# Shaping a minibinder for S-ribosylhomocysteine lyase

The target is S-ribosylhomocysteine lyase, the bacterial quorum-sensing enzyme also called LuxS. The site combines several helices, which present many charged side chains, with the loops beside them.

Target sequence: MEKVESFKLDHTKVKAPFVRKCSVLDGVKGDKVTKFDLRFLQPNVESFGTAAMHGLEHLLATYLRDTLDGVIDLSPMGCRTGFYLILWGDVDAKTVKIGLEEALKKVLESDKMPAATAIECGNYRDLSLFGAKEYAKDVLDKGFSLNIYGE

Starting binder, 92 residues: GEKETLKELINKLEKLKREVEEAKRKGDYSKKQPPPSHDDSLEMISRFIRRVKKALKNWDKLSPEEQREELKTLLKRYKTLVKEQEEFRKRQ

Computed backbone of the complex, before any changes:
């Protein structure tokens, strides 16, 4: 039985934080889309609180569009340990790591939560700038690995 | 000095944590908009307390310029935390 790509990863053997290239999909007309696992927290050990994760989503959705080309989407994982990033093109993990760390530095400098209104957001009170910045600091201090097994 | 300011910051954070614990025990009833959970707030405060305690423990390893910048950063983040907690508690 074919497994969903994320189910093929042995979450007990990886060491967060890391950037992992999950897949490159080919479109019928030669276009390409690349999916990345942006893992912030050690699977099965830690998870985001919802306000911090939601805040990181808003901030990263904004800043990744400044630091990377071709951003299609940034979505939090249901397990609350990271985000999936989808980009146009066949992009390598090093490029994403650099852009992600640049965006997280912008998070640390931010004094305002983007899209924090009832019109722009489905739960505008469940946003923490403080929480987003604390997690951003933690992962920047560690650095994102490109070797998902902690090298 | 700056070490005493960090100790005062820890005390203020412990007080804020107790205030959130009390609010959790009393139970807030808002049906209009789900607020962040008290457990999320407690986790964020606890993480920040640990960060400030680590900064205090390692204070003398920093240069004077690093000490000044670290204190400025921690105080700015404390102000953000307090403002957010006040906003989380508003009912309108």
């Amino acid at each position: 039985m074919e497994k969903v790509e994320s189910f093929k990863l042995d979450h007990t053997k990886v060491k967060a934080p890391f950037v992992r290239k999950c897949s490159v999909l080919d479109g019928v007309k030669g276009d390409k889309v690349t999916k990345f696992d942006l893992r912030f927290l050690q699977p099965n050990v830690e998870s985001f609180g919802t306000a911090a994760m939601h805040g990181l989503e808003h901030l990263l959705a904004t800043y990744l569009r400044d630091t990377l080309d071709g951003v299609i989407d940034l979505s939090p994982m249901g397990c609350r340990t990271g985000f999936y990033l989808i980009l146009w093109g066949d992009v390598d993990a090093k490029t994403v790591k650099i852009g992600l760390e640049e965006a997280l530095k912008k998070v640390l400098e931010s004094d305002k939560m983007p899209a924090a209104t009832a019109i722009e957001c489905g739960n505008y009170r469940d946003l923490s700038l403080f929480g987003a910045k604390e997690y951003a600091k933690d992962v920047l201090d560690k650095g994102f690995s490109l070797n998902i097994y902690g090298e | 000095g700056e070490k005493e300011t960090l100790k005062e910051l820890i005390n203020k954070l412990e007080k804020l944590k107790r205030e959130v614990e009390e609010a959790k025990r009393k139970g807030d009833y808002s049906k209009k908009q789900p607020p962040p959970s008290h457990d999320d707030s407690l986790e964020m405060i606890s993480r920040f307390i640990r960060r400030v305690k680590k900064a205090l423990k390692n204070w003398d390893k920093l240069s004077p310029e690093e000490q000044r910048e670290e204190l400025k950063t921690l105080l700015k983040r404390y102000k953000t935390l307090v403002k957010e907690q006040e906003e989380f508690r508003k009912r309108q």

All structures and binding outcomes here come from computation, not from measurement.

On the target, F130 offers an aromatic surface, E46, E134, D138 and D141 form an acidic patch, and T50, A51 and A52 begin a helix. The binder faces them mainly with its helices 2 and 3.

Each candidate is compared with the reference, the best design so far, and its changes are dropped unless it becomes the new reference. Changed residues are always the binder's, and the partners they touch are the target's.

## Candidate 1: R47->Y

R47, on helix 2, forms salt bridges with E46 and D138 and rests against Y135. What happens with a tyrosine here?

Result: Predicted affinity falls. The binder cannot be placed reliably, but a neutral ring probably gives up arginine's attraction to the acidic patch.

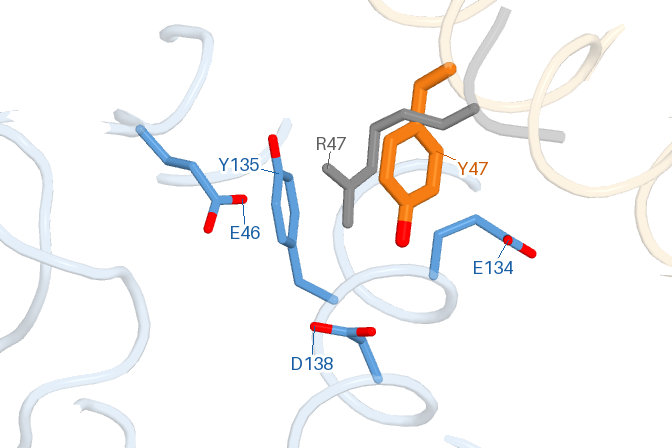
R47->Y near target E46, Y135 and D138, with the old side chain gray, the new one orange and target residues blue. Here and below, any dashes link polar atoms that lie close in one sampled model; the text counts only contacts that most of the models share.

## Candidate 2: P34->L + K76->R + E84->F

Loop residue P34 grazes N123 and R125. On helix 3, K76 pairs with D111, while E84 hydrogen-bonds to S128 and the backbone of L129 and F130. How does this trio of changes fare?

Result: Predicted affinity falls, and the pose is uncertain. Phenylalanine cannot make E84's hydrogen bonds, a plausible cost, though the other changes may contribute.

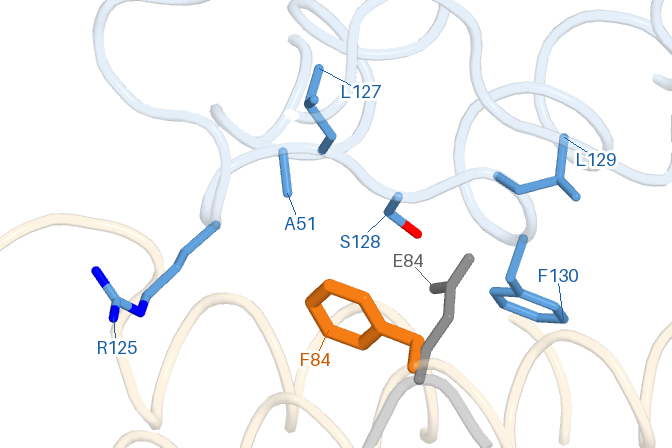
E84->F beside target S128, L129 and F130.

## Candidate 3: R51->Y + E84->P

R51, on helix 2, forms salt bridges with E134 and D138, while E84 holds the stretch from S128 to F130. What do tyrosine and proline bring?

Result: A large fall in predicted affinity, with no dependable pose. Tyrosine removes a complementary charge, and proline may distort helix 3 besides losing glutamate's hydrogen bonds.

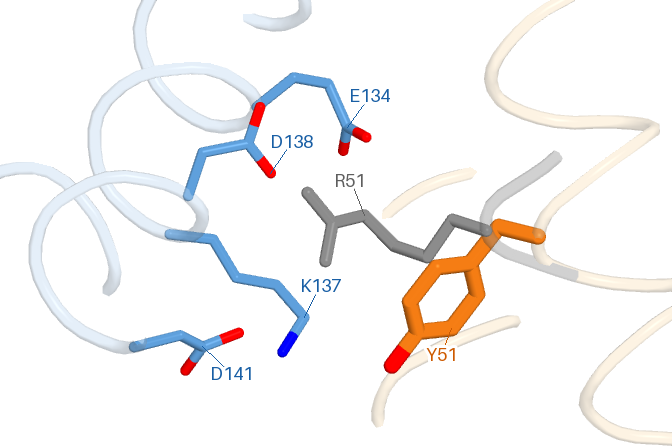
R51->Y facing target E134, K137, D138 and D141.

## Candidate 4: F48->D

F48, on helix 2, lies against F130 and E134. What if a small acid replaces the ring?

Result: Predicted affinity holds about level, and the reference stays. D48 only brushes F130. Binder Q33, P34 and S37 gain backbone hydrogen bonds to R125 or D126, while contacts with T50, A51 and S128 are lost. The gains may offset the losses.

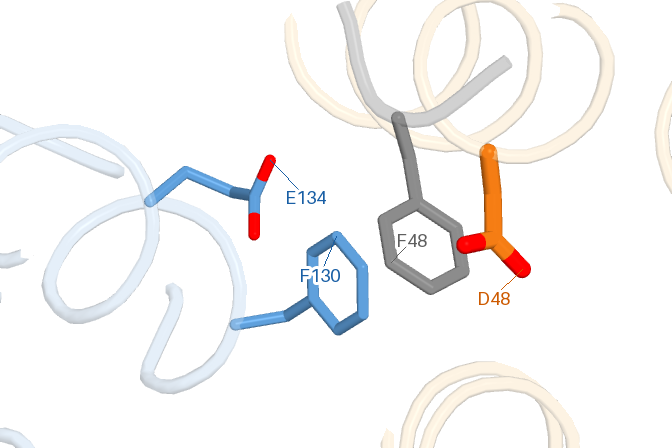
F48->D next to target F130 and E134.

## Candidate 5: D40->N + F48->L + F88->N

D40, on helix 2, hydrogen-bonds to T50 but sits near the like-charged D126. F48 touches F130 and E134, and F88, on helix 3, skims R125 and L127. What follows from removing a charge and two rings?

Result: Predicted affinity falls sharply, leaving the binder's placement unclear. Since position 48 tolerates aspartate, suspicion leans toward the other changes, though none is isolated.

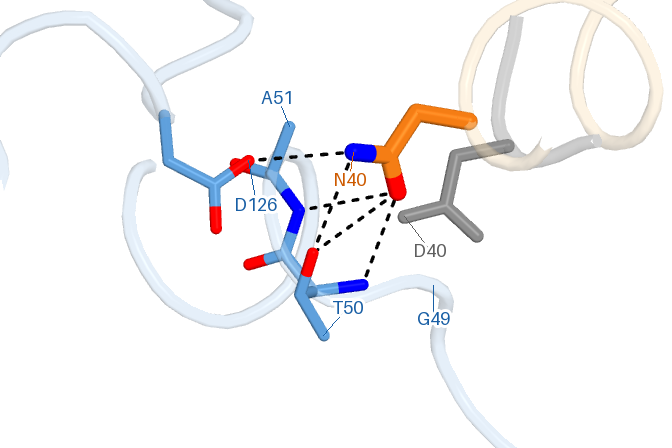
D40->N near target G49, T50, A51 and D126.

## Candidate 6: D40->S + E84->A

Both acids hydrogen-bond to target backbone, D40 at T50 and E84 at L129 and F130. How do smaller, neutral residues compare?

Result: Predicted affinity falls steeply. No trustworthy pose emerges, perhaps because two polar anchors are removed together.

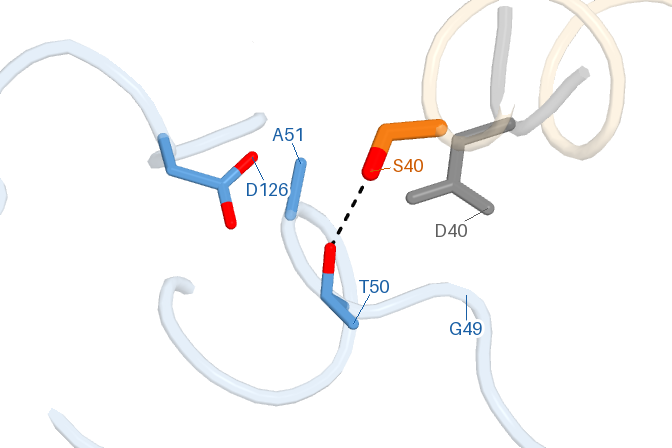
D40->S beside target G49, T50, A51 and D126.

## Candidate 7: R51->K + K76->V + E84->R

R51 pairs with E134 and D138, K76 pairs with D111, and E84 meets the backbone of L129 and F130. What comes of keeping the first charge, removing the second and reversing the third?

Result: The fall in predicted affinity is large, and the new contacts are uncertain. Arginine should be a poor partner for the backbone NH groups at a helix start, though all three changes could matter.

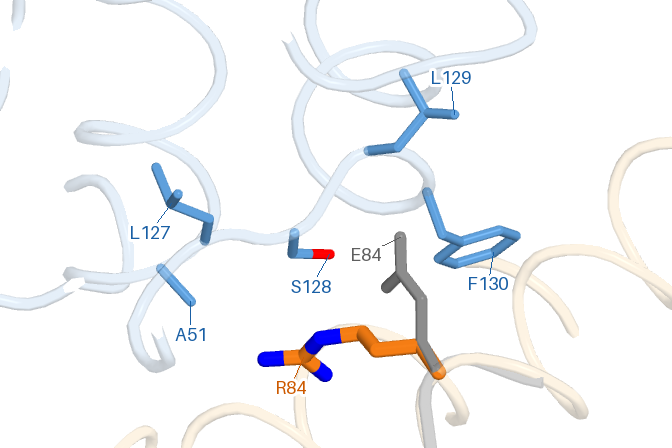
E84->R, laid onto the earlier design's pose, near target S128, L129 and F130.

## Candidate 8: D40->E

D40 hydrogen-bonds to T50, including its backbone, close to D126. What does one more methylene group do?

Result: Predicted affinity rises sharply, and this becomes the reference. E40 nestles against G49 and A51 and hydrogen-bonds to the backbone of T50, A51 and A52. A helix's first turn exposes NH groups and carries a partial positive charge, and the longer acid probably caps it better, even with D126 still nearby. Binder P35 also gains contact with R125, and binder R51 a salt bridge with D141.

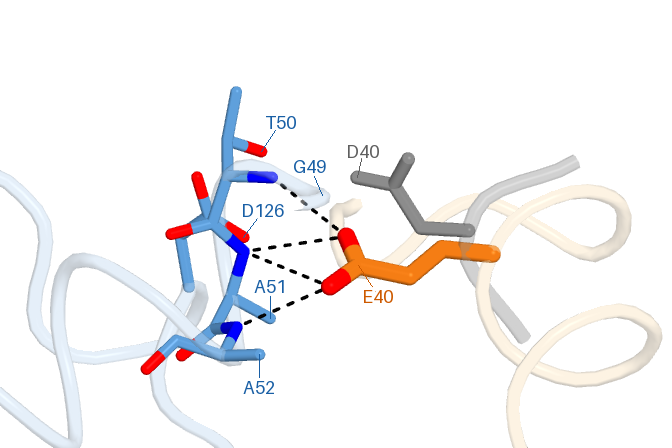
D40->E with target G49, T50, A51, A52 and D126.

## Candidate 9: M44->F + F48->N + T80->W

M44 and F48 on helix 2 and T80 on helix 3 all touch F130. M44 also meets S128 and G131, and T80 meets L129. What happens when bulk is redistributed among them?

Result: Predicted affinity falls a long way, and the model settles on no clear pose. Two large new rings may crowd F130, although asparagine's share is unknown.

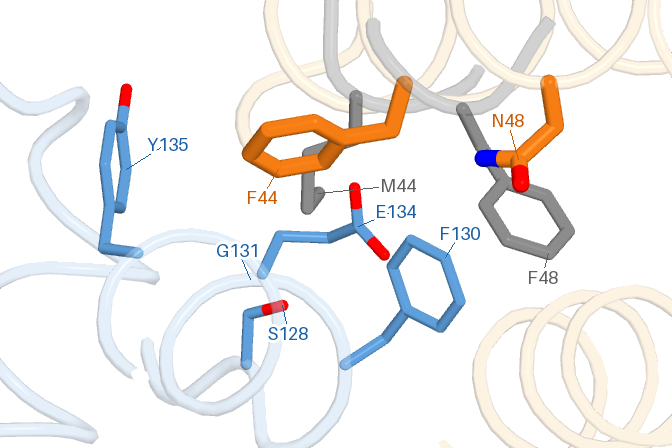
M44->F + F48->N around target S128, F130, G131 and E134.

## Candidate 10: F48->I + K76->G

F48 contacts F130 and E134, and K76 forms a salt bridge with D111. How do isoleucine and glycine fare?

Result: Predicted affinity falls markedly. I48 keeps only F130, G76 has no lasting partner, and binder R47 loses E46, despite new contacts with the target's N123 to R125 loop. Glycine may cost helix stability as well as a salt bridge, but its effect is not isolated.

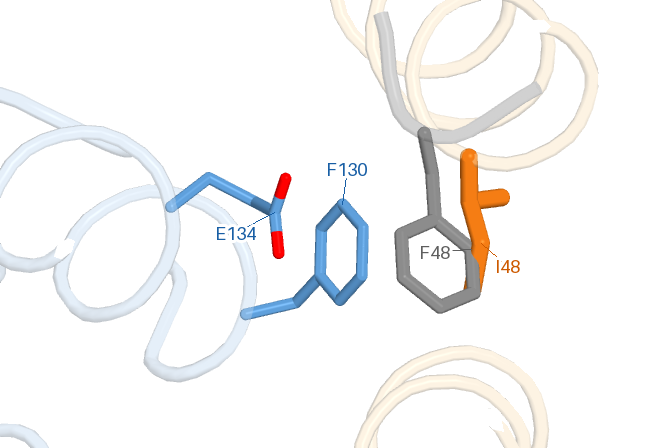
F48->I beside target F130 and E134.

## Candidate 11: R47->L + R77->Q

R47 pairs with E46 and D138. R77, on helix 3, lies on F130 and pairs with E134, close to the positive K133. What if both become neutral?

Result: There is a steep fall in predicted affinity. L47 loses steady contact with the target, while Q77 still touches F130 and hydrogen-bonds to E134. Binder R51 also loses D138 and D141, so weaker pairing with the acidic patch is a likely cause.

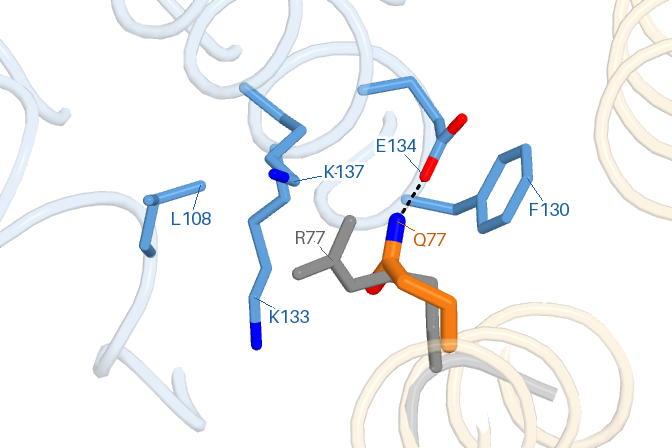
R77->Q among target F130, K133, E134 and K137.

## Candidate 12: L81->F

L81, on helix 3, sits against F130. How does an aromatic partner compare with an aliphatic one?

Result: Predicted affinity falls sharply. F81 still touches F130, but binder E84 no longer rests against that residue. The larger ring may disturb a close fit, though the contacts hardly explain so large a fall.

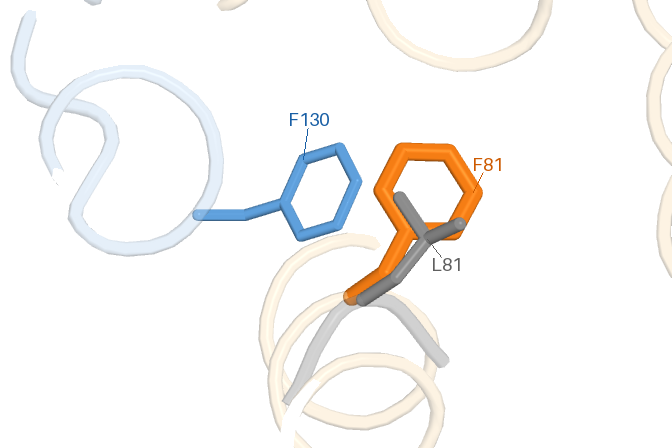
L81->F next to target F130.

## Candidate 13: E40->D + R51->D + L81->M

E40 caps the helix starting at T50, R51 pairs with E134, D138 and D141, and L81 touches F130. What do a shorter acid, a reversed charge and a flexible chain do together?

Result: Predicted affinity falls heavily. Of the backbone hydrogen bonds, D40 keeps only that to A52. D51 sits near the like-charged E134, and M81 retains F130. Candidate 8 already ranks aspartate below glutamate at 40, and repulsion at 51 probably adds to the cost.

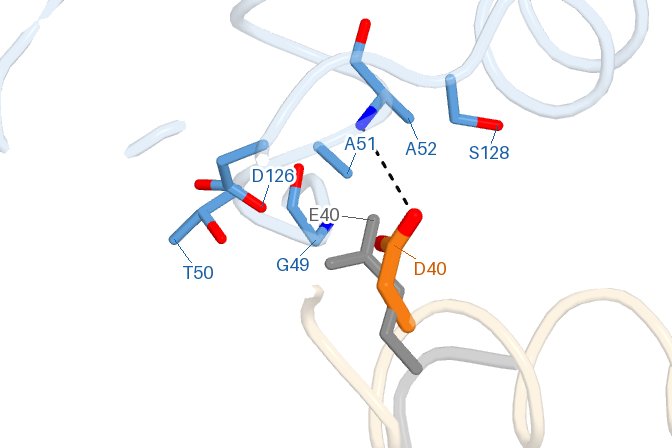
E40->D near target G49, T50, A51 and A52.

## Candidate 14: M44->V + R77->Q

M44 touches S128, F130 and G131, while R77 lies along F130 and K133 and pairs with E134. What is the effect of shortening both?

Result: Predicted affinity falls. V44 keeps F130 and G131 but misses S128, and Q77 hydrogen-bonds to E134 and the F130 backbone. Reduced reach at either position could be responsible.

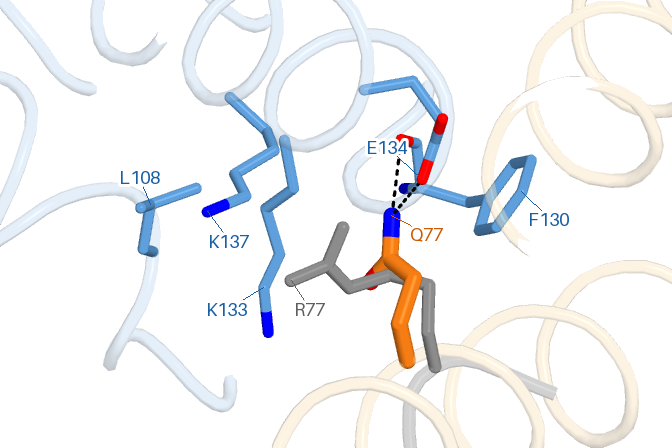
R77->Q facing target F130, K133, E134 and K137.

## Candidate 15: R77->M + F88->Y + R91->W

Along helix 3, R77 pairs with E134 near K133, F88 grazes L127 and S128, and R91 hydrogen-bonds to the R125 backbone. What happens with methionine and two larger aromatics?

Result: Predicted affinity rises, and all three changes enter the reference. M77 lies against F130, K133, E134 and K137, Y88 remains in light contact, and W91 rests on R125. Salt bridges appear from binder R47 to E134 and binder E70 to K137. Methionine may suit the ring and lysine stems without repelling K133, but the credit belongs to the set.

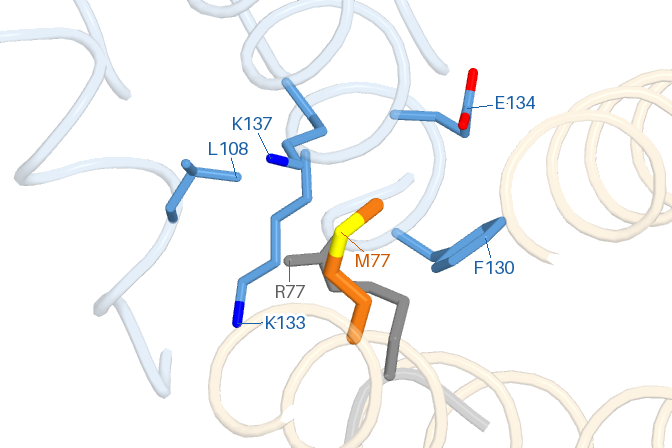
R77->M among target F130, K133, E134 and K137.

## Candidate 16: G27->A + L42->I

Neither G27, in a loop, nor L42, on helix 2, touches the target consistently. What does changing them do?

Result: Predicted affinity rises, making this the reference. Both new residues stay off the interface, though binder P35 regains contact with R125. The contacts explain little; a subtle effect on the binder's own shape is possible.

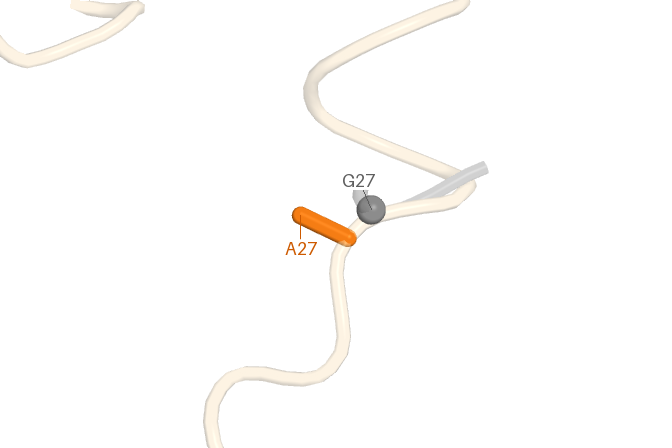
G27->A, with no target residue near enough to draw.

## Candidate 17: E40->W + T73->W

E40 hydrogen-bonds to the backbone from T50 to A52, and T73, on helix 3, touches K137. How do two tryptophans fare?

Result: Predicted affinity falls. W40 touches A51 and S128 but loses the capping hydrogen bonds. W73 meets L108, K133 and K137 and hydrogen-bonds to the L108 backbone. The added surface apparently fails to repay the lost cap.

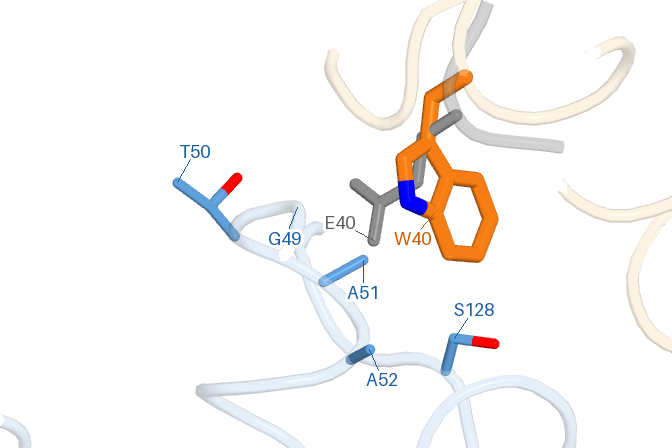
E40->W beside target T50, A51, A52 and S128.

## The final design: G27->A + D40->E + L42->I + R77->M + F88->Y + R91->W

Candidate 16 is the best overall, with predicted affinity far above the start and a confidently modelled interface.

Final sequence: GEKETLKELINKLEKLKREVEEAKRKADYSKKQPPPSHDESIEMISRFIRRVKKALKNWDKLSPEEQREELKTLLKMYKTLVKEQEEYRKWQ

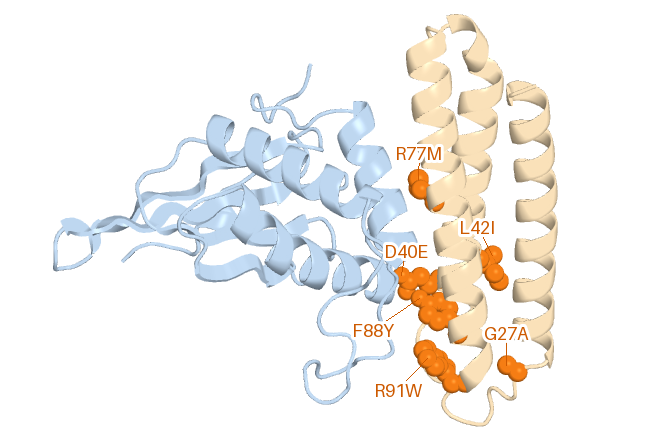
The final complex, with the target pale blue, the binder pale orange and side chains that differ from the start as orange spheres.

## What this target wants from a binder

The predictions favor acids that cap the starts of two target helices. Glutamate at binder position 40 reaches the backbone of T50 to A52 and does far better than aspartate. Binder E84 plays a similar part at L129 and F130. Every candidate replacing it loses predicted affinity, although always alongside other changes.

They also favor arginines at binder positions 47 and 51, facing the acidic patch, with more direct evidence for 47. Binder K76, paired with E109 and D111, appears helpful but is never changed alone.

Around target F130, the favored side chains are of moderate size and mostly nonpolar: binder M44, M77, T80 and L81. Binder F48 joins them, though aspartate is tolerated there. Binder M77, Y88 and W91 are supported only as a group, as are A27 and I42 away from the interface.

The predictions argue against shortening or removing the capping acids, stripping positive charge from opposite the acidic patch, and crowding target F130 with additional rings, especially at binder position 81. More tentatively, they disfavor proline or glycine within helix 3.